# Designing a minibinder against an Actinomycetes acetyltransferase

A tryptophan near the N-terminus is the most distinctive residue of this site on the target, an acetyltransferase from Actinomycetes. Near it lie a valine-rich strand and a loop carrying an arginine. The binder is a 64-residue miniprotein. All structures here are computed, so every effect on binding is a prediction rather than a measurement.

Target sequence: MAAGNRWDVGPDAVVTVGPRTYVSPDCTVVSTQGVSIGADCAIGWGVQIVDDDFHRHGSGGHVPDGPSSAPITIGDHVWVGSRAMIFKGVTIADGCIVAGGAVVTRSVEEPRSMVAGSPARVVRSDVDWT

Starting binder sequence: MKLDEKQIQSYEKDGETRYAYAKKDGDTITILIKKGKGKPLVEIESDEFDESLVKLIIDILKSL

Folding the sequences together gives this model.
Amino acid sequence: MAAGNRWDVGPDAVVTVGPRTYVSPDCTVVSTQGVSIGADCAIGWGVQIVDDDFHRHGSGGHVPDGPSSAPITIGDHVWVGSRAMIFKGVTIADGCIVAGGAVVTRSVEEPRSMVAGSPARVVRSDVDWT
Amino acid sequence: MKLDEKQIQSYEKDGETRYAYAKKDGDTITILIKKGKGKPLVEIESDEFDESLVKLIIDILKSL
């Protein structure tokens, strides 16, 4: 029986997955612009990767600036802990660890960083995992 | 170097067929997954056509 992964990729988007990357059950990938996952990643159970917040411009007044979508890039050798959420426009550098349950709304630019929490923040540098 | 593109799986859902194609360029296997006659929506690179890759392809085909 399929693991229950949900892949919802819009007609103008592409999702790419690099070699030796493992995607655990119950993950959700929603893309209207693009999601790139590099090589040698481990994507934990119940992870959500969503490149669109689905806001729409109103007809008047002040609306959020910027697009509702922006691409997500996950580098090589990234471990995304279970139930983590990764949102539009986030880049996660190579070798990073996203702690379980983290809510990542900002890019993790420094390689080999561990981020945790909601919203996620760097909690450790110079990490490694196997 | 041999460039092959071959349909390796299909899955019908909601009146539309999903297709997975494989092509090999040297040691690299590329999987292209699409709905109907549209452009590829998921691209997977792999070193081997192993059980892990097959499971991922099937999961995507069933959920697109």
């Amino acid at each position: 029986m399929a693991a229950g992964n949900r892949w919802d990729v819009g007609p103008d988007a592409v999702v790419t997955v690099g070699p030796r990357t493992y995607v655990s059950p119950d993950c959700t990938v929603v893309s209207t612009q693009g999601v790139s996952i590099g090589a040698d990643c481990a994507i934990g159970w119940g992870v959500q990767i969503v490149d669109d917040d689905f806001h729409r411009h109103g007809s008047g007044g002040h609306v959020p600036d910027g697009p509702s979508s922006a691409p997500i890039t996950i580098g090589d050798h990234v471990w995304v802990g279970s139930r983590a959420m990764i949102f539009k426009g986030v880049t996660i550098a190579d070798g990073c660890i996203v702690a379980g349950g983290a809510v990542v709304t900002r890019s993790v630019e420094e390689p080999r960083s561990m981020v945790a929490g909601s919203p996620a923040r760097v909690v450790r540098s110079d990490v490694d995992w196997t | 170097m041999k460039l092959d593109e071959k349909q390796i799986q299909s899955y019908e859902k909601d009146g539309e067929t999903r297709y997975a194609y494989a092509k090999k360029d040297g040691d690299t296997i590329t999987i292209l997954i699409k709905k109907g006659k549209g452009k590829p929506l998921v691209e997977i690179e792999s070193d081997e056509f192993d059980e892990s890759l097959v499971k991922l392809i099937i999961d995507i085909l069933k959920s697109l």

In the starting model, the binder's fourth strand pairs with the target, with Leu41, Glu43 and Glu45 making backbone hydrogen bonds to target Val15 and Val17. Target Trp7 meets binder Val42 on that strand, Ile60 and Ser63 on the helix, and the terminal Leu64. In the loops flanking the strand, binder Lys39 rests against target Asp12, and binder Asp47 forms a salt bridge with target Arg20.

Each step makes one replacement in the binder and is compared with the best design so far. A replacement is carried forward only where stated.

Step 1. Glu45 to Gln, in the fourth strand, leaves predicted affinity about the same. The backbone hydrogen bond to target Val17 survives, as expected of a bond that does not use the side chain, while contact with target Gly18 is lost. Removing the charge brings no clear benefit in this design, and Glu45 stays.

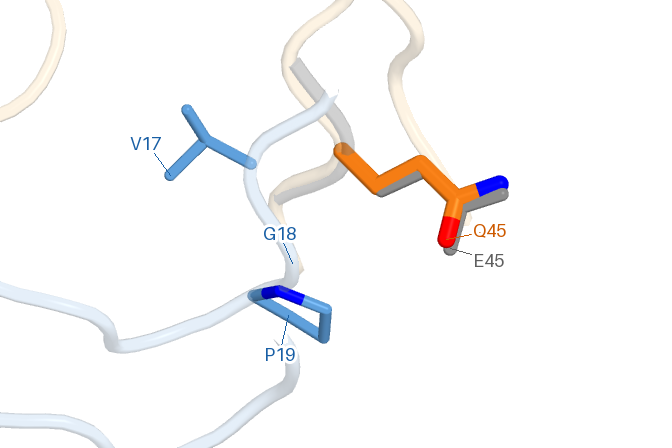
Binder Glu45 to Gln, with the old side chain in gray, the new one in orange, and target Val17, Gly18 and Pro19 in blue. Only one of the repeated predictions is pictured each time, with dashes for its possible hydrogen bonds; the discussion ignores those that don't recur across predictions.

Step 2. Lys62 to Val, in the helix, is predicted to weaken binding greatly. Lys62 has no stable contact with the target, yet the variant cannot be placed on it reliably. The contacts do not explain this. One possibility is that β-branched valine, a poor helix former, unsettles the segment that presents binder Ile60 and Ser63.

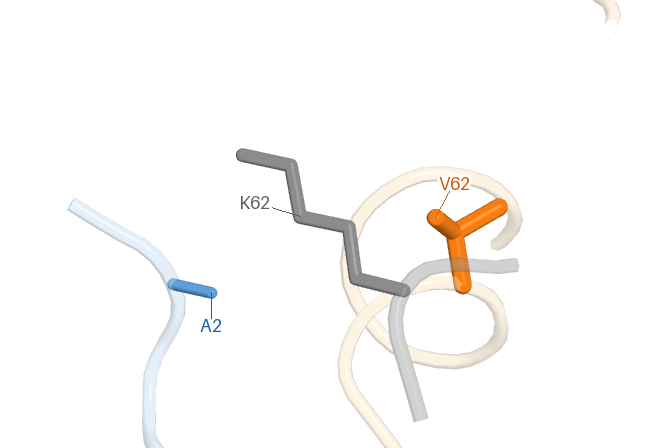
Binder Lys62 to Val, overlaid on the earlier design's pose, with target Ala2.

Step 3. Leu41 to Met, in the fourth strand, ranks far lower. Leucine lies against target Val9 and Pro11 while its backbone pairs with target Val15. With methionine, no dependable binding arrangement emerges. Both are hydrophobic, so leucine's branched shape may suit this spot better than a longer, more flexible chain.

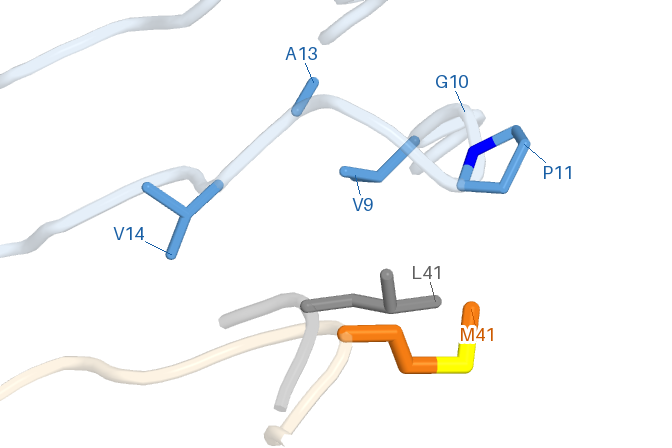
Binder Leu41 to Met, superimposed on the earlier pose beside target Val9, Gly10, Pro11, Ala13 and Val14.

Step 4. Ile44 to Val, on the same strand, scores about level with the best design so far. Either side chain touches target Val17, which suggests that isoleucine's extra carbon is dispensable. Elsewhere, binder Asp59 gains hydrogen bonds to target Trp7 and the Asn5 backbone, while binder Val42 loses contact with the tryptophan.

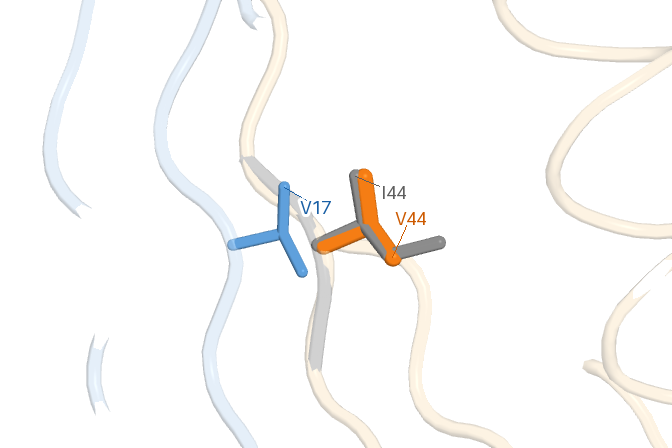
Binder Ile44 to Val next to target Val17.

Step 5. Asp47 to Lys, in the loop after the fourth strand, sharply decreases predicted affinity. Aspartate forms the salt bridge with target Arg20, whereas the lysine variant has no well-defined position on the target. The likely cause is the charge reversal, which trades attraction to the arginine for repulsion.

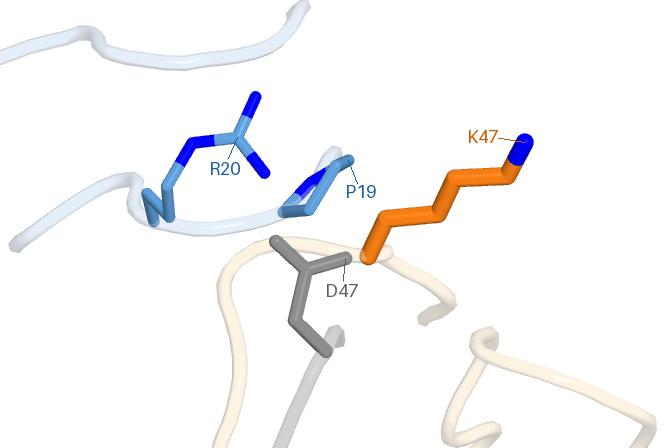
Binder Asp47 to Lys, laid over the earlier pose near target Pro19 and Arg20.

Step 6. Glu43 to Ile, in the middle of the paired strand, is predicted to strengthen binding. Isoleucine keeps the backbone bonds to target Val15 and Val17 and the contact with Val14, and it also reaches target Thr16. Binder Asp59 gains a hydrogen bond to the backbone of target Asn5. A β-branched hydrophobic residue favors strand geometry and probably covers the valine and threonine better than a carboxylate can. Ile43 is carried forward.

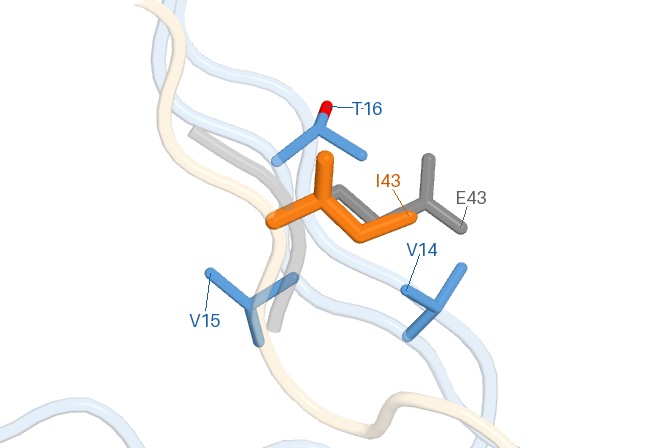
Binder Glu43 to Ile alongside target Val14, Val15 and Thr16.

Step 7. Lys39 to Leu, in the loop before the fourth strand, scores below the Ile43 design. Lysine hydrogen-bonds to the backbone of target Pro11 and Ala13 and lies against Asp12, but leucine makes no lasting contact. The bond from binder Asp59 to the target Asn5 backbone also disappears. This target loop offers carbonyls and an acidic side chain, which plausibly suit an amino group better than a hydrocarbon.

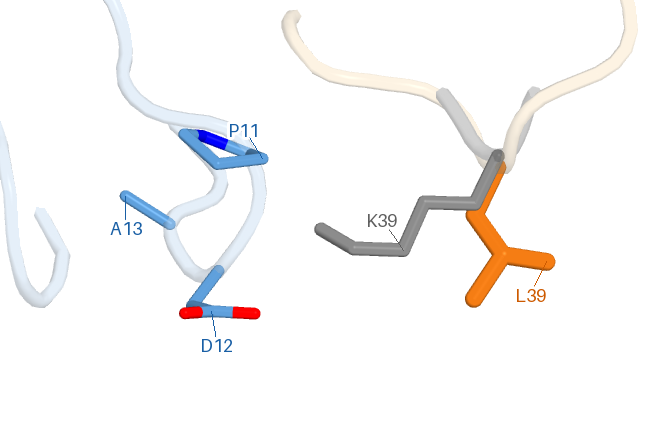
Binder Lys39 to Leu with target Pro11, Asp12 and Ala13.

Step 8. Ile60 to Val, in the helix, makes little difference to predicted binding. Valine still meets target Trp7, so a smaller hydrophobic group appears sufficient. Binder Leu41 gains contact with target Pro11, while binder Lys39, Val42 and Glu45 lose their respective links to target Ala13, Trp7 and Pro19. Ile60 stays.

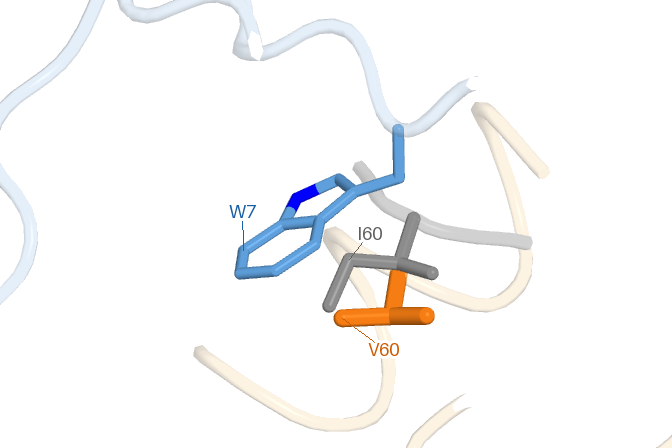
Binder Ile60 to Val beside target Trp7.

Step 9. Leu41 to Glu is predicted to diminish binding. Glutamate preserves both the contact with target Val9 and the backbone bond to target Val15, while neighboring binder residues gain some contacts and lose others. The cost may come from holding a charge against a nonpolar surface. As methionine also ranks lower here, shape seems to matter as well as polarity.

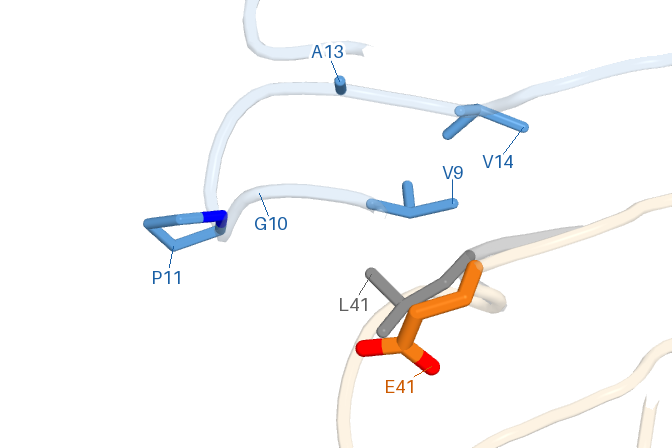
Binder Leu41 to Glu among target Val9, Gly10, Pro11, Ala13 and Val14.

Step 10. Pro40 to Tyr, in the loop leading into the paired strand, ranks about the same. Both residues only graze target Ala13 and Val14, so the aromatic ring finds little new surface. Binder Leu41 picks up target Pro11, but binder Lys39 gives up its hydrogen bonds to the target backbone. These changes may offset each other.

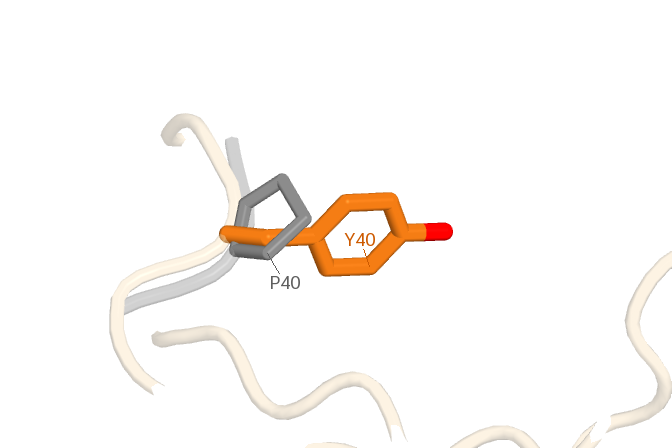
Binder Pro40 to Tyr, with no target residue near enough to draw.

Step 11. Asp47 to Glu leaves predicted affinity essentially unchanged. The longer acid keeps both the salt bridge and the packing with target Arg20, although some contacts shift elsewhere, including the loss of binder Leu56 from target Trp7. Taken with the lysine result, this suggests that charge matters more here than length. Asp47 is retained.

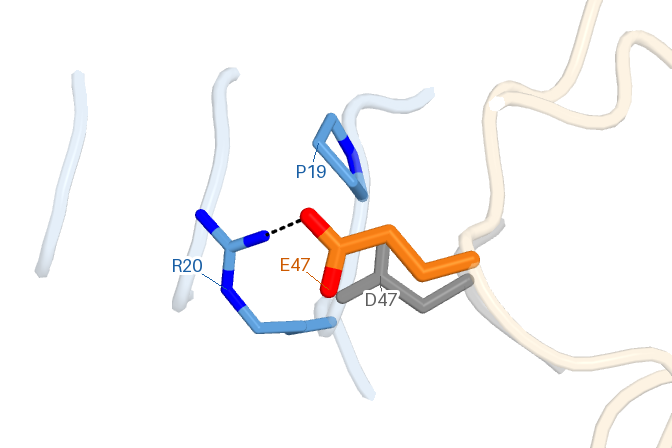
Binder Asp47 to Glu near target Pro19 and Arg20.

Step 12. Ile60 to Thr scores far below the best design so far. Threonine still touches target Trp7, but the interface shifts. Binder Val42 and Ser63 gain contacts, while binder Ile44 and Asp47 stop packing against target Val17 and Arg20, and binder Lys39 loses its bond to target Ala13. Since the similarly sized valine is tolerated, the likely problem is a polar hydroxyl beside the tryptophan ring.

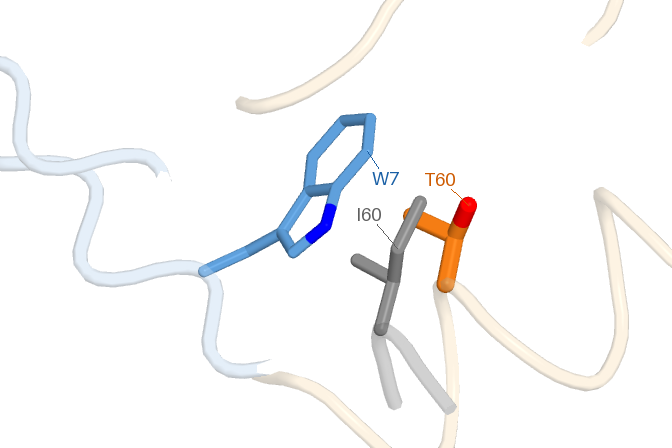
Binder Ile60 to Thr next to target Trp7.

Step 13. Glu45 to Gln, now made in the design containing Ile43, increases predicted affinity. Glutamine keeps the backbone bond to target Val17 and the contact with target Pro19, and loses the one with Gly18. No new contact accounts for the gain. The same replacement is neutral in step 1, so its value appears to depend on the residue at binder position 43, on the same face of the strand. Gln45 is carried forward with Ile43.

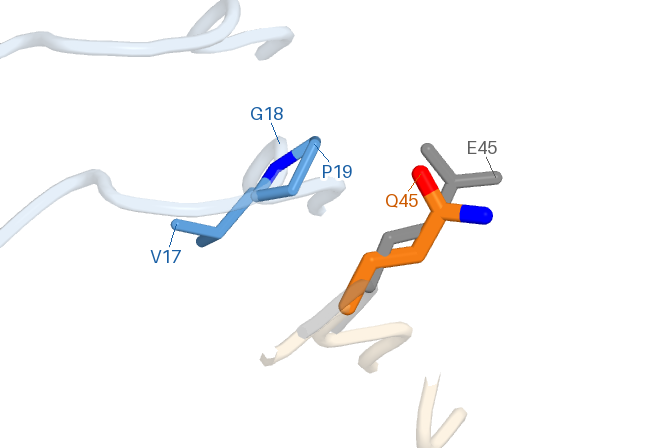
Binder Glu45 to Gln with target Val17, Gly18 and Pro19.

Step 14. Tyr21 to Thr, in the binder's second strand, ranks lower than the design with Ile43 and Gln45. Neither residue has a persistent contact with the target, so the interface offers no explanation. The large aromatic side chain may help support the binder's own fold.

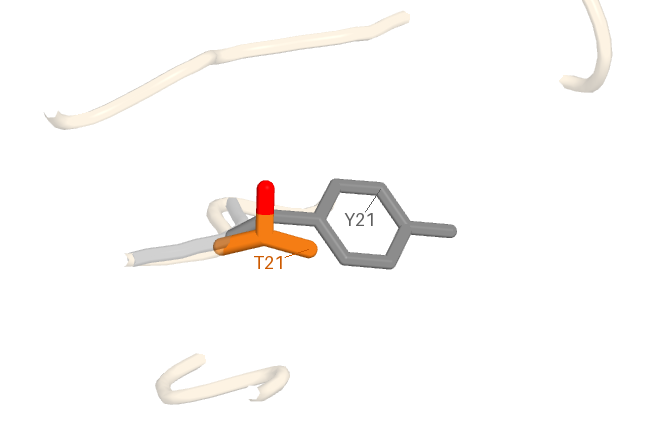
Binder Tyr21 to Thr, with no target residue within drawing range.

Step 15. Lys55 to Asn, in the helix, is predicted to weaken binding. Neither side chain engages the target steadily. However, binder Leu56 loses its packing and Asp59 its backbone-directed hydrogen bond at target Asn5, and binder Gln45 leaves target Pro19, while binder Leu64 gains target Trp7. Asparagine is less favorable in a helix than lysine and may disturb its neighbors.

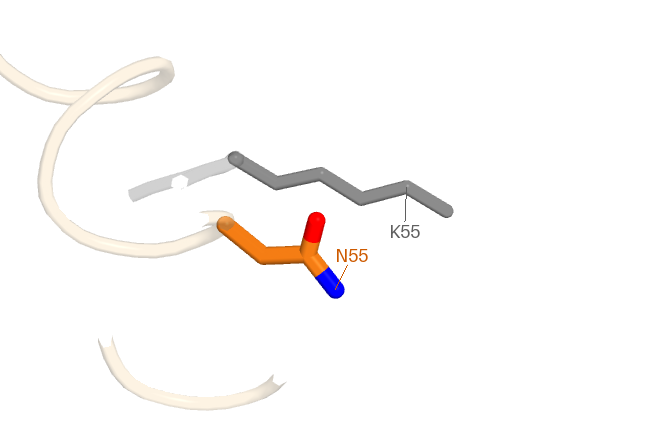
Binder Lys55 to Asn, with no target residue close enough to appear.

Step 16. Asp4 to Glu, in a loop near the binder's N-terminus, decreases predicted affinity. Neither acid holds a contact with the target. Binder Val42 trades target Trp7 for Val15, binder Leu56 loses target Asn5, and binder Asp59 gains hydrogen bonds to target Asn5 and Trp7. These indirect shifts give no clear reason for the loss.

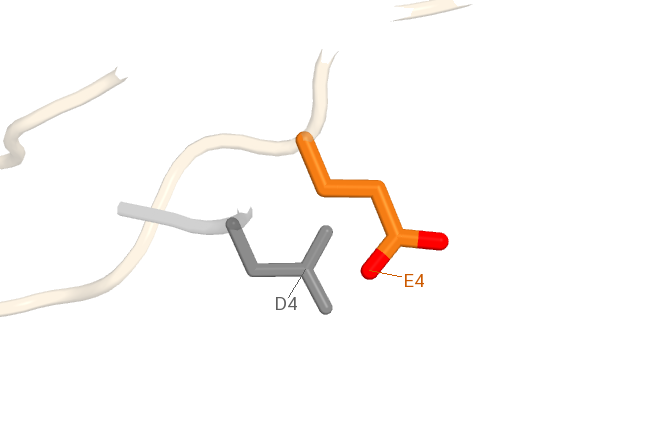
Binder Asp4 to Glu, with the target too distant to be drawn.

Step 17. Val54 to Arg, in the helix, scores on a par with the best design so far. The position makes no consistent target contact before or after, which may be why it accepts such a change in size and charge. Val54 stays.

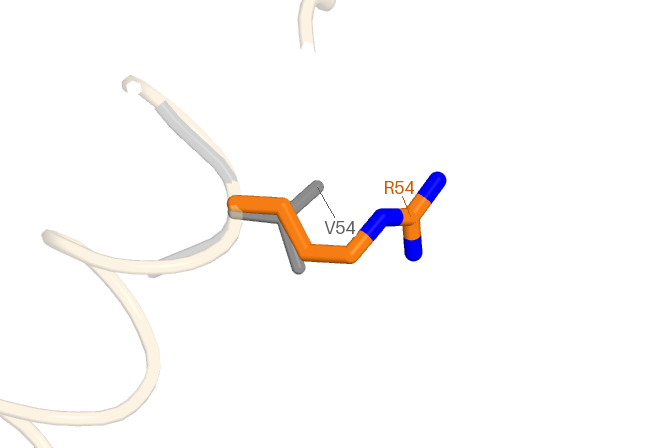
Binder Val54 to Arg, with no target residue near enough to show.

The best design overall carries Glu43 to Ile and Glu45 to Gln. It ranks far higher than the starting binder, and its interface is modeled with confidence.

Final binder sequence: MKLDEKQIQSYEKDGETRYAYAKKDGDTITILIKKGKGKPLVIIQSDEFDESLVKLIIDILKSL

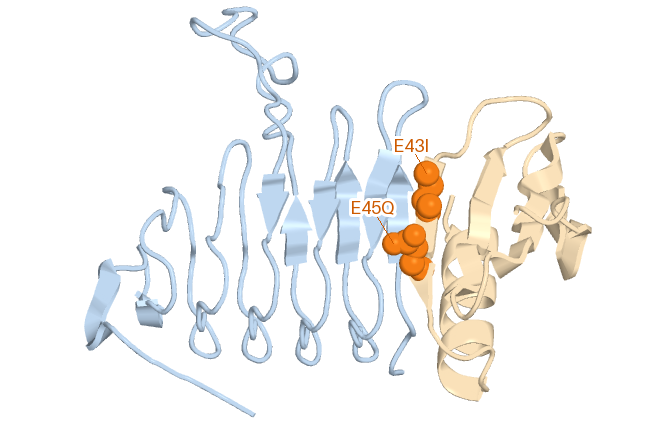
The whole final complex, with the target in pale blue, the binder in pale orange, and the replaced side chains Ile43 and Gln45 as orange spheres.

The predictions favor a binder strand that pairs with the backbone of target Val15 and Val17 and presents mostly nonpolar side chains. Binder position 41 prefers leucine against target Val9, position 43 prefers isoleucine over glutamate against target Val14 and Thr16, and position 44 accepts isoleucine or valine. At position 45, neutral glutamine is favored once Ile43 is present.

Around target Trp7, the models favor a hydrophobic surface made of binder Val42, Leu56 and either isoleucine or valine at position 60. Binder Asp59 and Ser63 add hydrogen bonds to the nearby target backbone. Charge is favored at the ends of the paired strand, with lysine at binder position 39 for the target loop around Asp12, and either acid at position 47 for target Arg20.

The predictions argue against lysine at binder position 47, leucine at 39, methionine or glutamate at 41, and polar threonine at 60. They also favor keeping Asp4, Tyr21, Lys55 and Lys62, and probably avoiding poor helix formers at the last two, since even residues with no steady hold on the target can affect predicted binding.